# Redesigning a minibinder for a VRR-NUC domain protein

The target, a VRR-NUC domain protein: MIKQRNKKGLLEYYLADQPKATSKQKSRLEKYEQKDLNFHCKHQFPEHYDSCFHIVNESGKSGSAQYGAELNARGRKPGVPDWFVMVPIGKYHGLIVELKREYKKDGRPTPAEIIFMQRQESLGYKCIIAYGFRAALIAINDYLTDNID

The starting 64-residue minibinder: NELLELLDEFDDFLAENPEEYFPFDPENMTPEEEKKNEKLKDKLWEEFMKEMKKKKKKKGKKKK

Here is the predicted structure of the unmutated complex.
């Protein structure tokens, strides 16, 4: 497991066996990583599982402009990461996880996600970018055991 | 890393039991199939953990 700060000052977790940027090999879609993250959080962290949740930020099945406007009117914001550990540990109020596909070449955080996470770190939350559910679970375990720093 | 090894071992366990892990395309699951798949995965996790406990007991008698 590689654990490293990026150029934007955010902590990244990823498996060491990353394919080259030019590789045609693709990792699973993010939704499958999300399902495995939820499944393993239930079994690995049962005492905290009810304080962990997916933040639904999808536009809905139609992706219509009317539905998107309704979500925004109800407080949907750009760049909100998709997993939150609402458990304070040490000096942190909670852990925010931006889950990506396993291969870094297959997707990176958006500028809106980076800005959101940087803001939350200034407010006393821990933020991490996890490439794949394995990376996310290791990061959550490091956080819950007070070993993230 | 012990957690990472456990996660990889569970994936291997699932690969050895394809009939129990419902052989359908994850992109074409109905909501009912999705629910069945979730319950099956929980059951397979319980079976996996039982096998891991048996494996610990046998370490004192013979090699892996």
């Amino acid at each position: 497991m590689i654990k490293q700060r990026n150029k934007k000052g955010l902590l990244e977790y990823y498996l060491a066996d990353q394919p080259k940027a030019t590789s045609k090999q693709k990792s699973r879609l993010e939704k499958y990583e999300q399902k495995d993250l939820n499944f393993h959080c239930k079994h690995q962290f049962p005492e905290h599982y009810d304080s962990c949740f997916h933040i639904v930020n999808e536009s809905g099945k139609s992706g219509s402009a009317q539905y998107g406007a309704e979500l925004n009117a109800r407080g949907r914001k750009p760049g909100v990461p998709d997993w939150f550990v609402m458990v304070p540990i040490g000096k942190y109020h909670g852990l925010i996880v931006e889950l990506k596909r396993e291969y870094k070449k297959d997707g990176r955080p958006t500028p809106a996600e980076i800005i959101f996470m940087q803001r939350q770190e200034s407010l006393g939350y821990k933020c991490i970018i996890a490439y794949g559910f394995r990376a996310a679970l290791i990061a959550i375990n490091d956080y819950l055991t007070d070993n993230i720093d | 890393n012990e957690l990472l090894e456990l996660l990889d071992e569970f994936d291997d366990f699932l690969a050895e039991n394809p009939e129990e892990y419902f052989p359908f395309d994850p992109e074409n699951m109905t909501p009912e199939e999705e629910k069945k798949n979730e319950k099956l995965k929980d059951k397979l996790w319980e079976e996996f953990m039982k096998e891991m406990k048996k494996k610990k007991k046998k370490k004192g008698k013979k090699k892996k």

The site is mostly helical. The binder's first helix lies against target F39, H40, Q44 and a stretch running from R134 to N141. Its second helix meets target K35, D36, F39, H40, K42 and H43. All structures and outcomes here are computed, and none comes from a binding experiment. Each design is built on the current lead, initially the starting sequence, and compared with it.

## F10Y

What does a hydroxyl do at binder F10, which rests against target F39 and H40? Predicted binding stays about the same, so the lead stands. Tyrosine touches the same residues, suggesting that its ring can stand in for phenylalanine's.

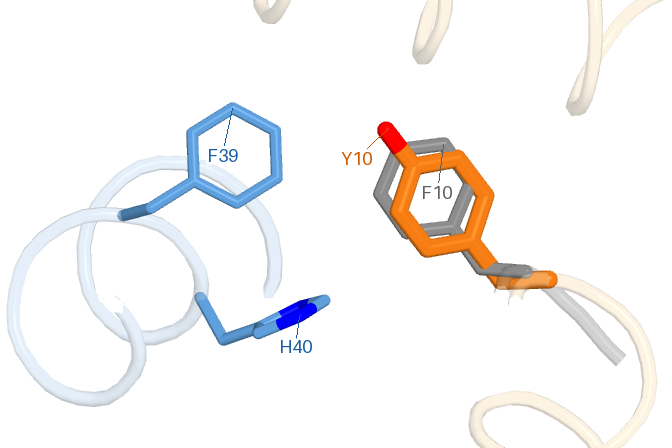
F10Y beside target F39 and H40, with the old side chain gray, the new one orange and target residues blue. Throughout, dashed lines are the polar contacts of just the one model drawn; the discussion ignores those that don't recur across predictions.

## P26I and E27M

Binder loop residues P26 and E27 only graze target Y32. What happens when both become hydrophobic chains? The modelled interface deteriorates sharply, leaving no reliable binding arrangement. The loop may need proline's rigidity or glutamate's charge, but this pair cannot tell us which.

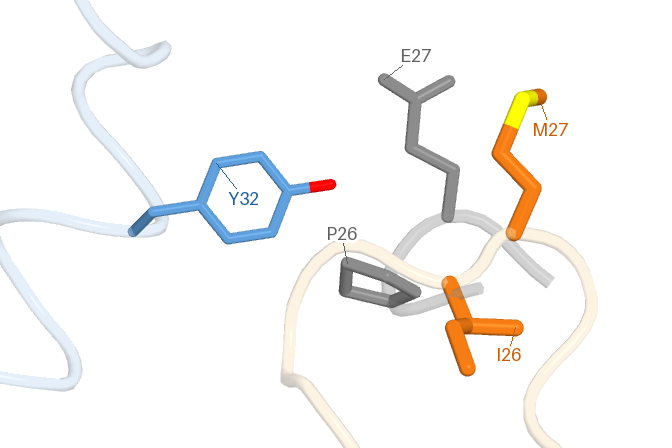
P26I and E27M near target Y32.

## F10L

Can leucine replace the binder's F10 ring against target F39 and H40? This is expected to be a far weaker binder, and it cannot be placed on the target with confidence. Since tyrosine is tolerated, the position probably needs a broad aromatic face that leucine lacks.

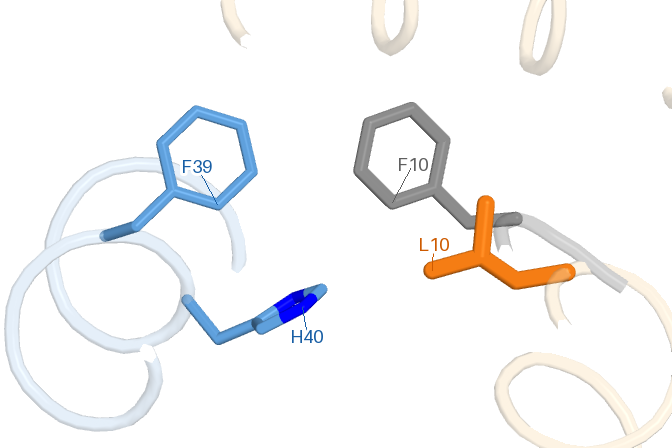
F10L with target F39 and H40.

## L7V and D11E

Binder L7 packs against target H40, R134 and L137, while D11 forms a salt bridge with R134. What comes of shortening the first and lengthening the second? The pair is predicted to strengthen binding, and this design becomes the current lead.

V7 sits against target H40 and F133, and E11 only brushes R134. Binder L3, L4 and L6 gain contacts with target F45, I138 and Q44, respectively, though F10 leaves H40. The helix may settle more comfortably around the smaller valine, but neither substitution can be credited alone.

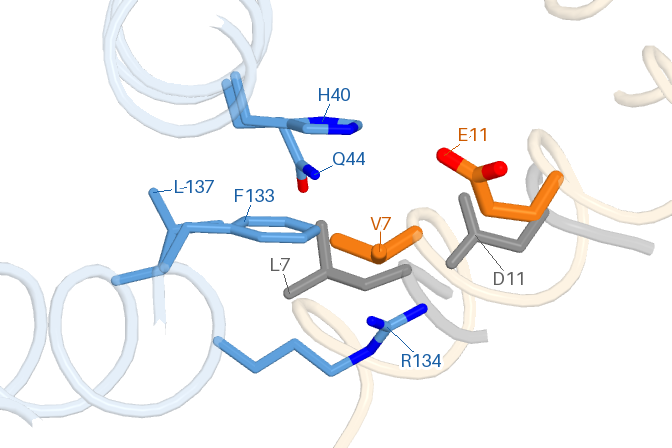
L7V and D11E among target H40, Q44, F133, R134 and L137.

## D42E

Binder D42 forms a salt bridge with target K42, and both hydrogen-bonds to and packs against H43. Does an extra methylene matter? It is predicted to weaken binding, and the lead stays.

E42 keeps the salt bridge and hydrogen bond but packs against target F39 and K42. Binder W45 gains a hydrogen bond to H43 while losing H40 and Q44, and L6 also loses Q44. The longer acid probably shifts the neighboring packing.

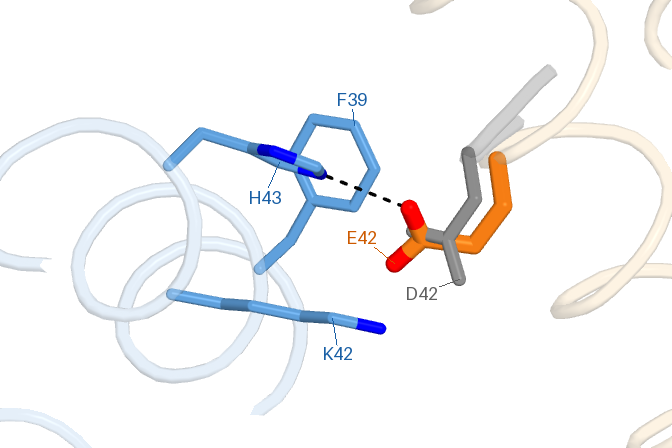
D42E with target F39, K42 and H43.

## E34Q

How much depends on the salt bridge between binder E34 and target K35? With neutral glutamine there, the modelled interface is about as good, and the lead is unchanged. Q34 hardly reaches K35, so the charge pair seems to contribute little.

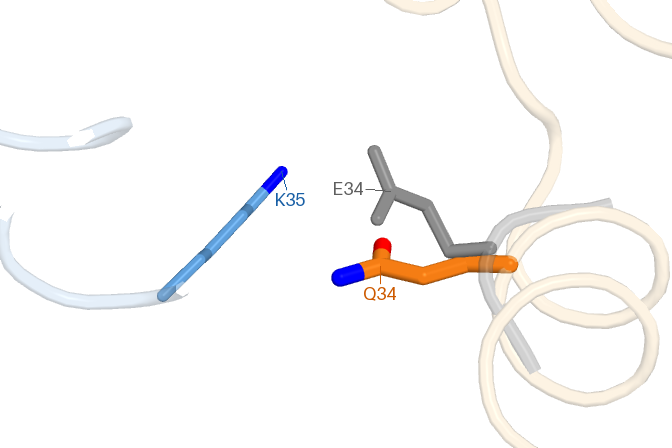
E34Q beside target K35.

## E33Q and D42E

Binder E33 has no lasting target contact, while D42 engages target K42 and H43. How do they fare when changed together? The modelled interface deteriorates. Q33 stays clear of the target, and binder W45 and L6 lose the same packing as with D42E alone, making that substitution the likely cause.

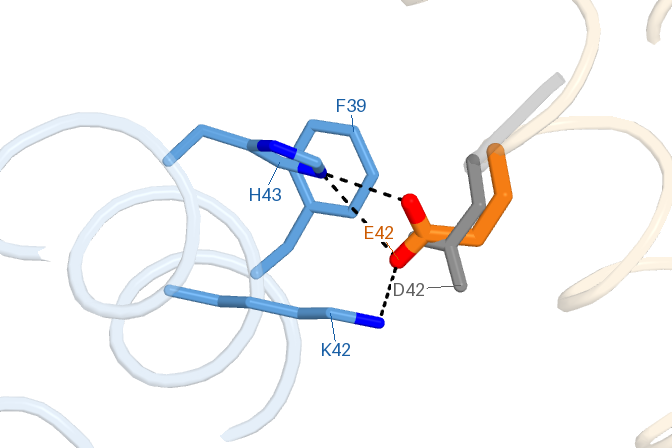
D42E, from the design with E33Q, near target F39, K42 and H43.

## A15E

What does a negative charge do at binder A15, a first-helix residue with no steady hold on the target? Predicted binding is essentially unchanged, and the substitution is not kept. E15 finds no partner either, which probably explains the tolerance.

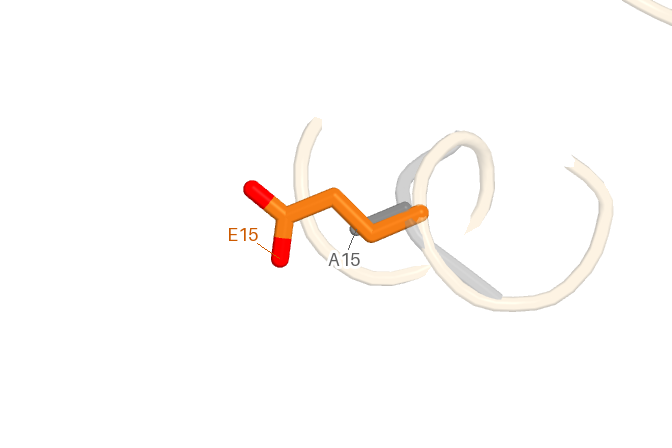
A15E, with no target residue close enough to draw.

## E16K and D42E

What if the charge is reversed at binder E16, which is off the interface, while D42 lengthens beside target K42 and H43? The result is expected to be a weaker binder. K16 makes no steady contact, and binder W45 and L6 again lose target H40 and Q44, respectively. D42E looks sufficient to explain the decline.

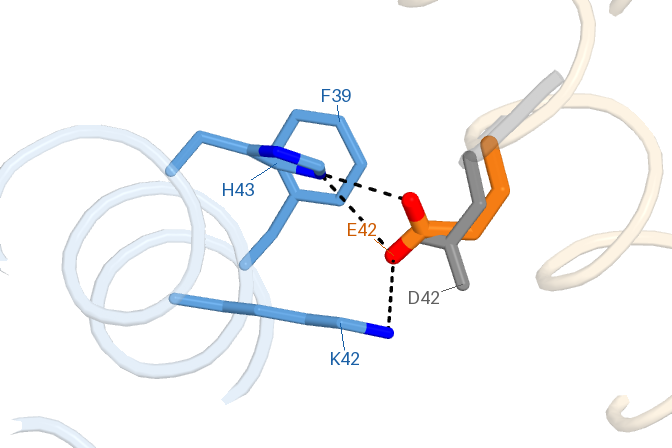
D42E, from the design with E16K, near target F39, K42 and H43.

## L4W

Binder L4 lies against target R134 and I138. How does tryptophan fare there? It is predicted to weaken binding severely, and no dependable complex emerges. The large indole ring may not fit where leucine does.

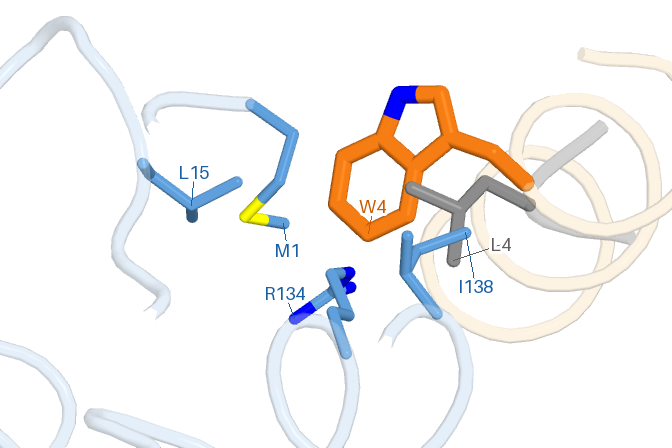
L4W among target M1, L15, R134 and I138.

## E34Q and D42E

Binder E34 pairs with target K35, and D42 with target K42 and H43. What follows from neutralizing one acid and extending the other? The modelled interface deteriorates. Q34 hydrogen-bonds to K35, but binder W45 and L6 lose packing once more. Because E34Q alone makes little difference, D42E is probably responsible.

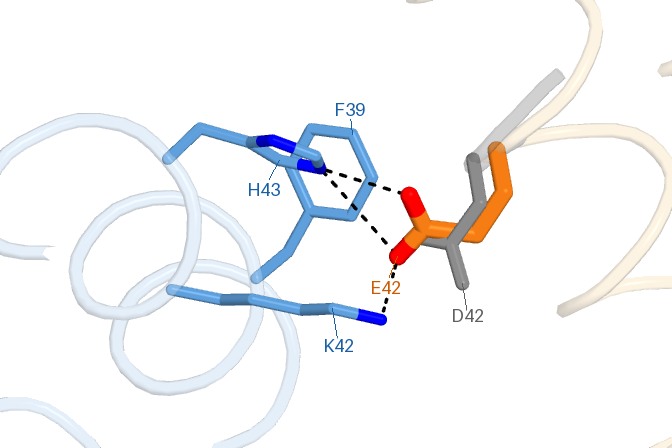
D42E, from the design with E34Q, near target F39, K42 and H43.

## L4Q

Can polar glutamine take binder L4's place against target R134 and I138? This design is expected to be a much weaker binder. Q4 only skims target M1, L15 and I138, and binder L6, D42 and W45 lose packing too. Together with L4W, this suggests that the position needs both hydrophobicity and moderate size.

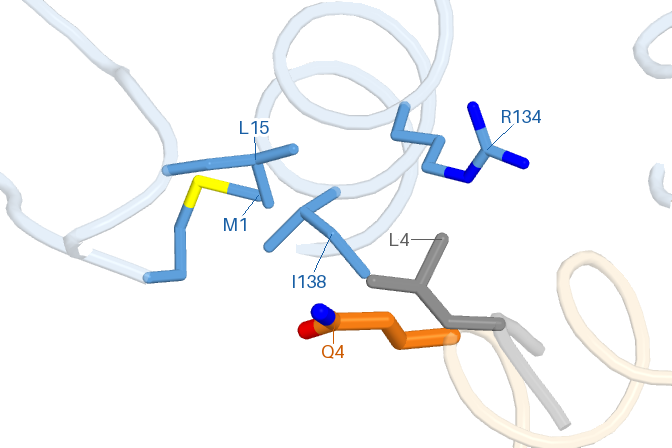
L4Q among target M1, L15, R134 and I138.

## K59N

Does the charge on binder K59 matter, late in the second helix and without a steady target contact? The modelled interface neither improves nor deteriorates appreciably, so the lead holds. N59 is just as uninvolved.

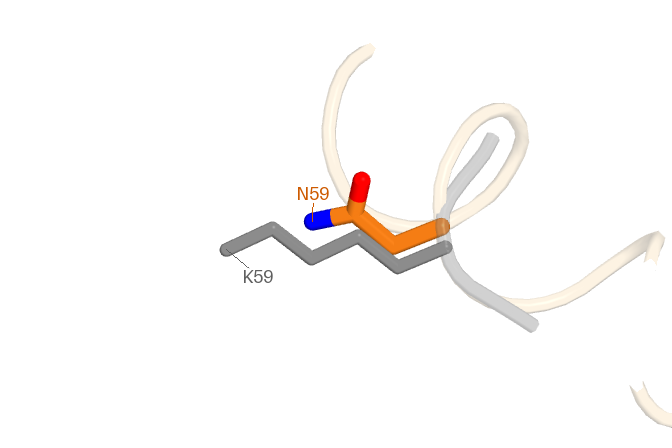
K59N, with no target residue close enough to draw.

## F22A

Binder F22 sits in a loop and makes no consistent target contact. What happens without its ring? The modelled interface improves, and F22A joins L7V and D11E in the current lead.

A22 makes no steady contact either, and binder L3 loses its packing on target I138, so the contacts do not explain the gain. An indirect effect through the loop is possible.

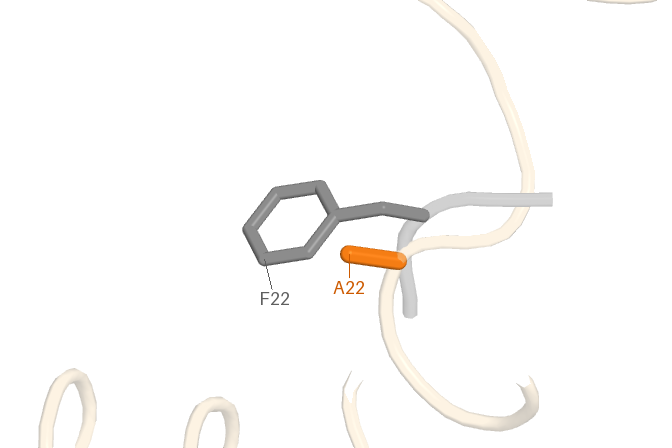
F22A, with no target residue close enough to draw.

## D42E with A22 in place

In the new lead, binder D42 still engages target K42 and H43. How does glutamate behave in this setting? It is predicted to weaken binding greatly.

E42 retains the polar links, but binder L3 loses its backbone hydrogen bond to target Q44, and L6 loses Q44 too. Binder E11 gives up the salt bridge to R134 that it makes in this lead and approaches the like-charged target D36. The extra length appears to disturb the first helix as well.

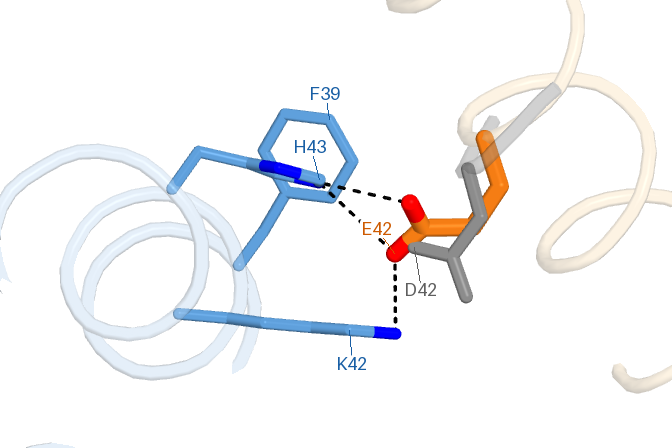
D42E with target F39, K42 and H43.

## E19P

What does proline do at binder E19, a loop residue with no lasting target contact? The design is expected to be a weaker binder. P19 also stays off the target, so contacts offer no explanation, though proline may restrict the loop unfavorably.

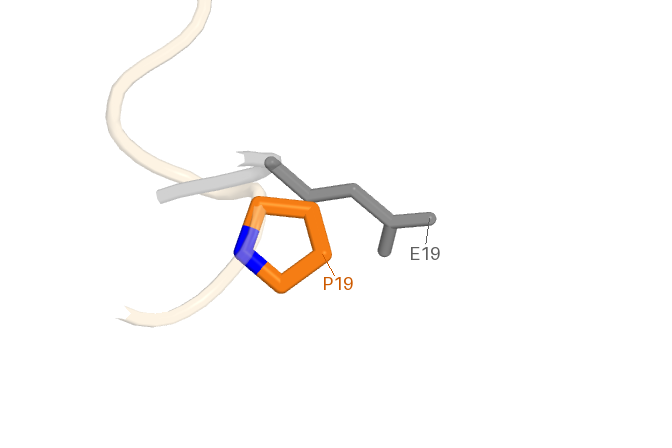
E19P, with no target residue close enough to draw.

## D8Y and D42E

Binder D8 forms a salt bridge with target R134, and D42 engages target K42 and H43. What happens with an aromatic ring at the first and a longer acid at the second? The modelled interface deteriorates badly.

Y8 trades the salt bridge for packing against R134, and binder W45 and L6 lose packing. D42E already causes a large predicted loss in this lead, so D8Y's own effect is unknown.

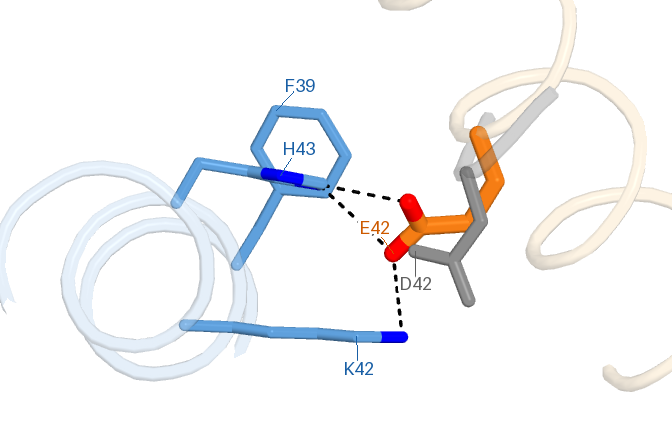
D42E, from the design with D8Y, near target F39, K42 and H43.

## E34Y

Can tyrosine replace binder E34, the salt-bridge partner of target K35? It is predicted to weaken binding substantially. Y34 makes only glancing contact with K35. Glutamine gives up the same salt bridge at little cost, so the ring's bulk or shape is a likelier problem than the missing charge.

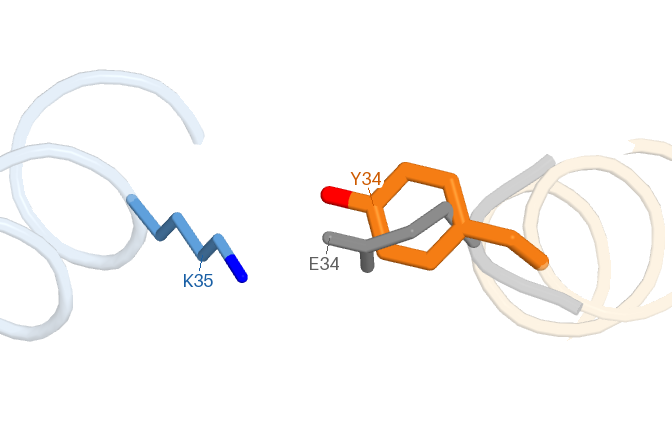
E34Y beside target K35.

## What this target wants

The best design overall carries L7V, D11E and F22A: NELLELVDEFEDFLAENPEEYAPFDPENMTPEEEKKNEKLKDKLWEEFMKEMKKKKKKKGKKKK

It is expected to be a much stronger binder than the start, and its interface is modelled with confidence.

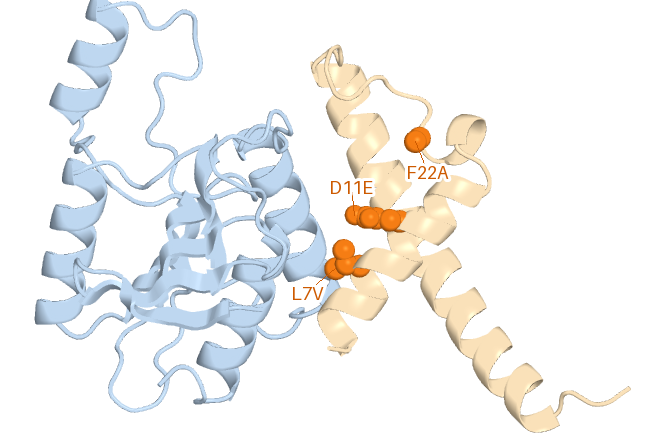
The final complex, with the target pale blue, the binder pale orange and side chains that differ from the start as orange spheres.

On the binder's first helix, the predictions favor a medium-sized hydrophobic residue at position 4, against target R134 and I138, and an aromatic ring at position 10, against target F39. Valine at 7, packing on target H40 and F133, is favored in combination with glutamate at 11, which joins binder D8 in pairing with target R134. Binder L3 and L6 pack around target Q44, though neither is varied here.

On the second helix, the predictions favor the short aspartate at 42, facing target K42 and H43. Binder W45 lies across target F39, H40, H43 and Q44, and binder K41 pairs with target D36, both also untested by substitution. Position 34 accepts glutamate or glutamine beside target K35. In the loop, alanine is preferred to phenylalanine at 22.

The predictions argue against tryptophan or glutamine at binder position 4, leucine at 10, proline at 19, tyrosine at 34 and the P26I and E27M pair. Most consistently, they disfavor glutamate at 42, which keeps the polar partners but appears to unsettle the packing around them.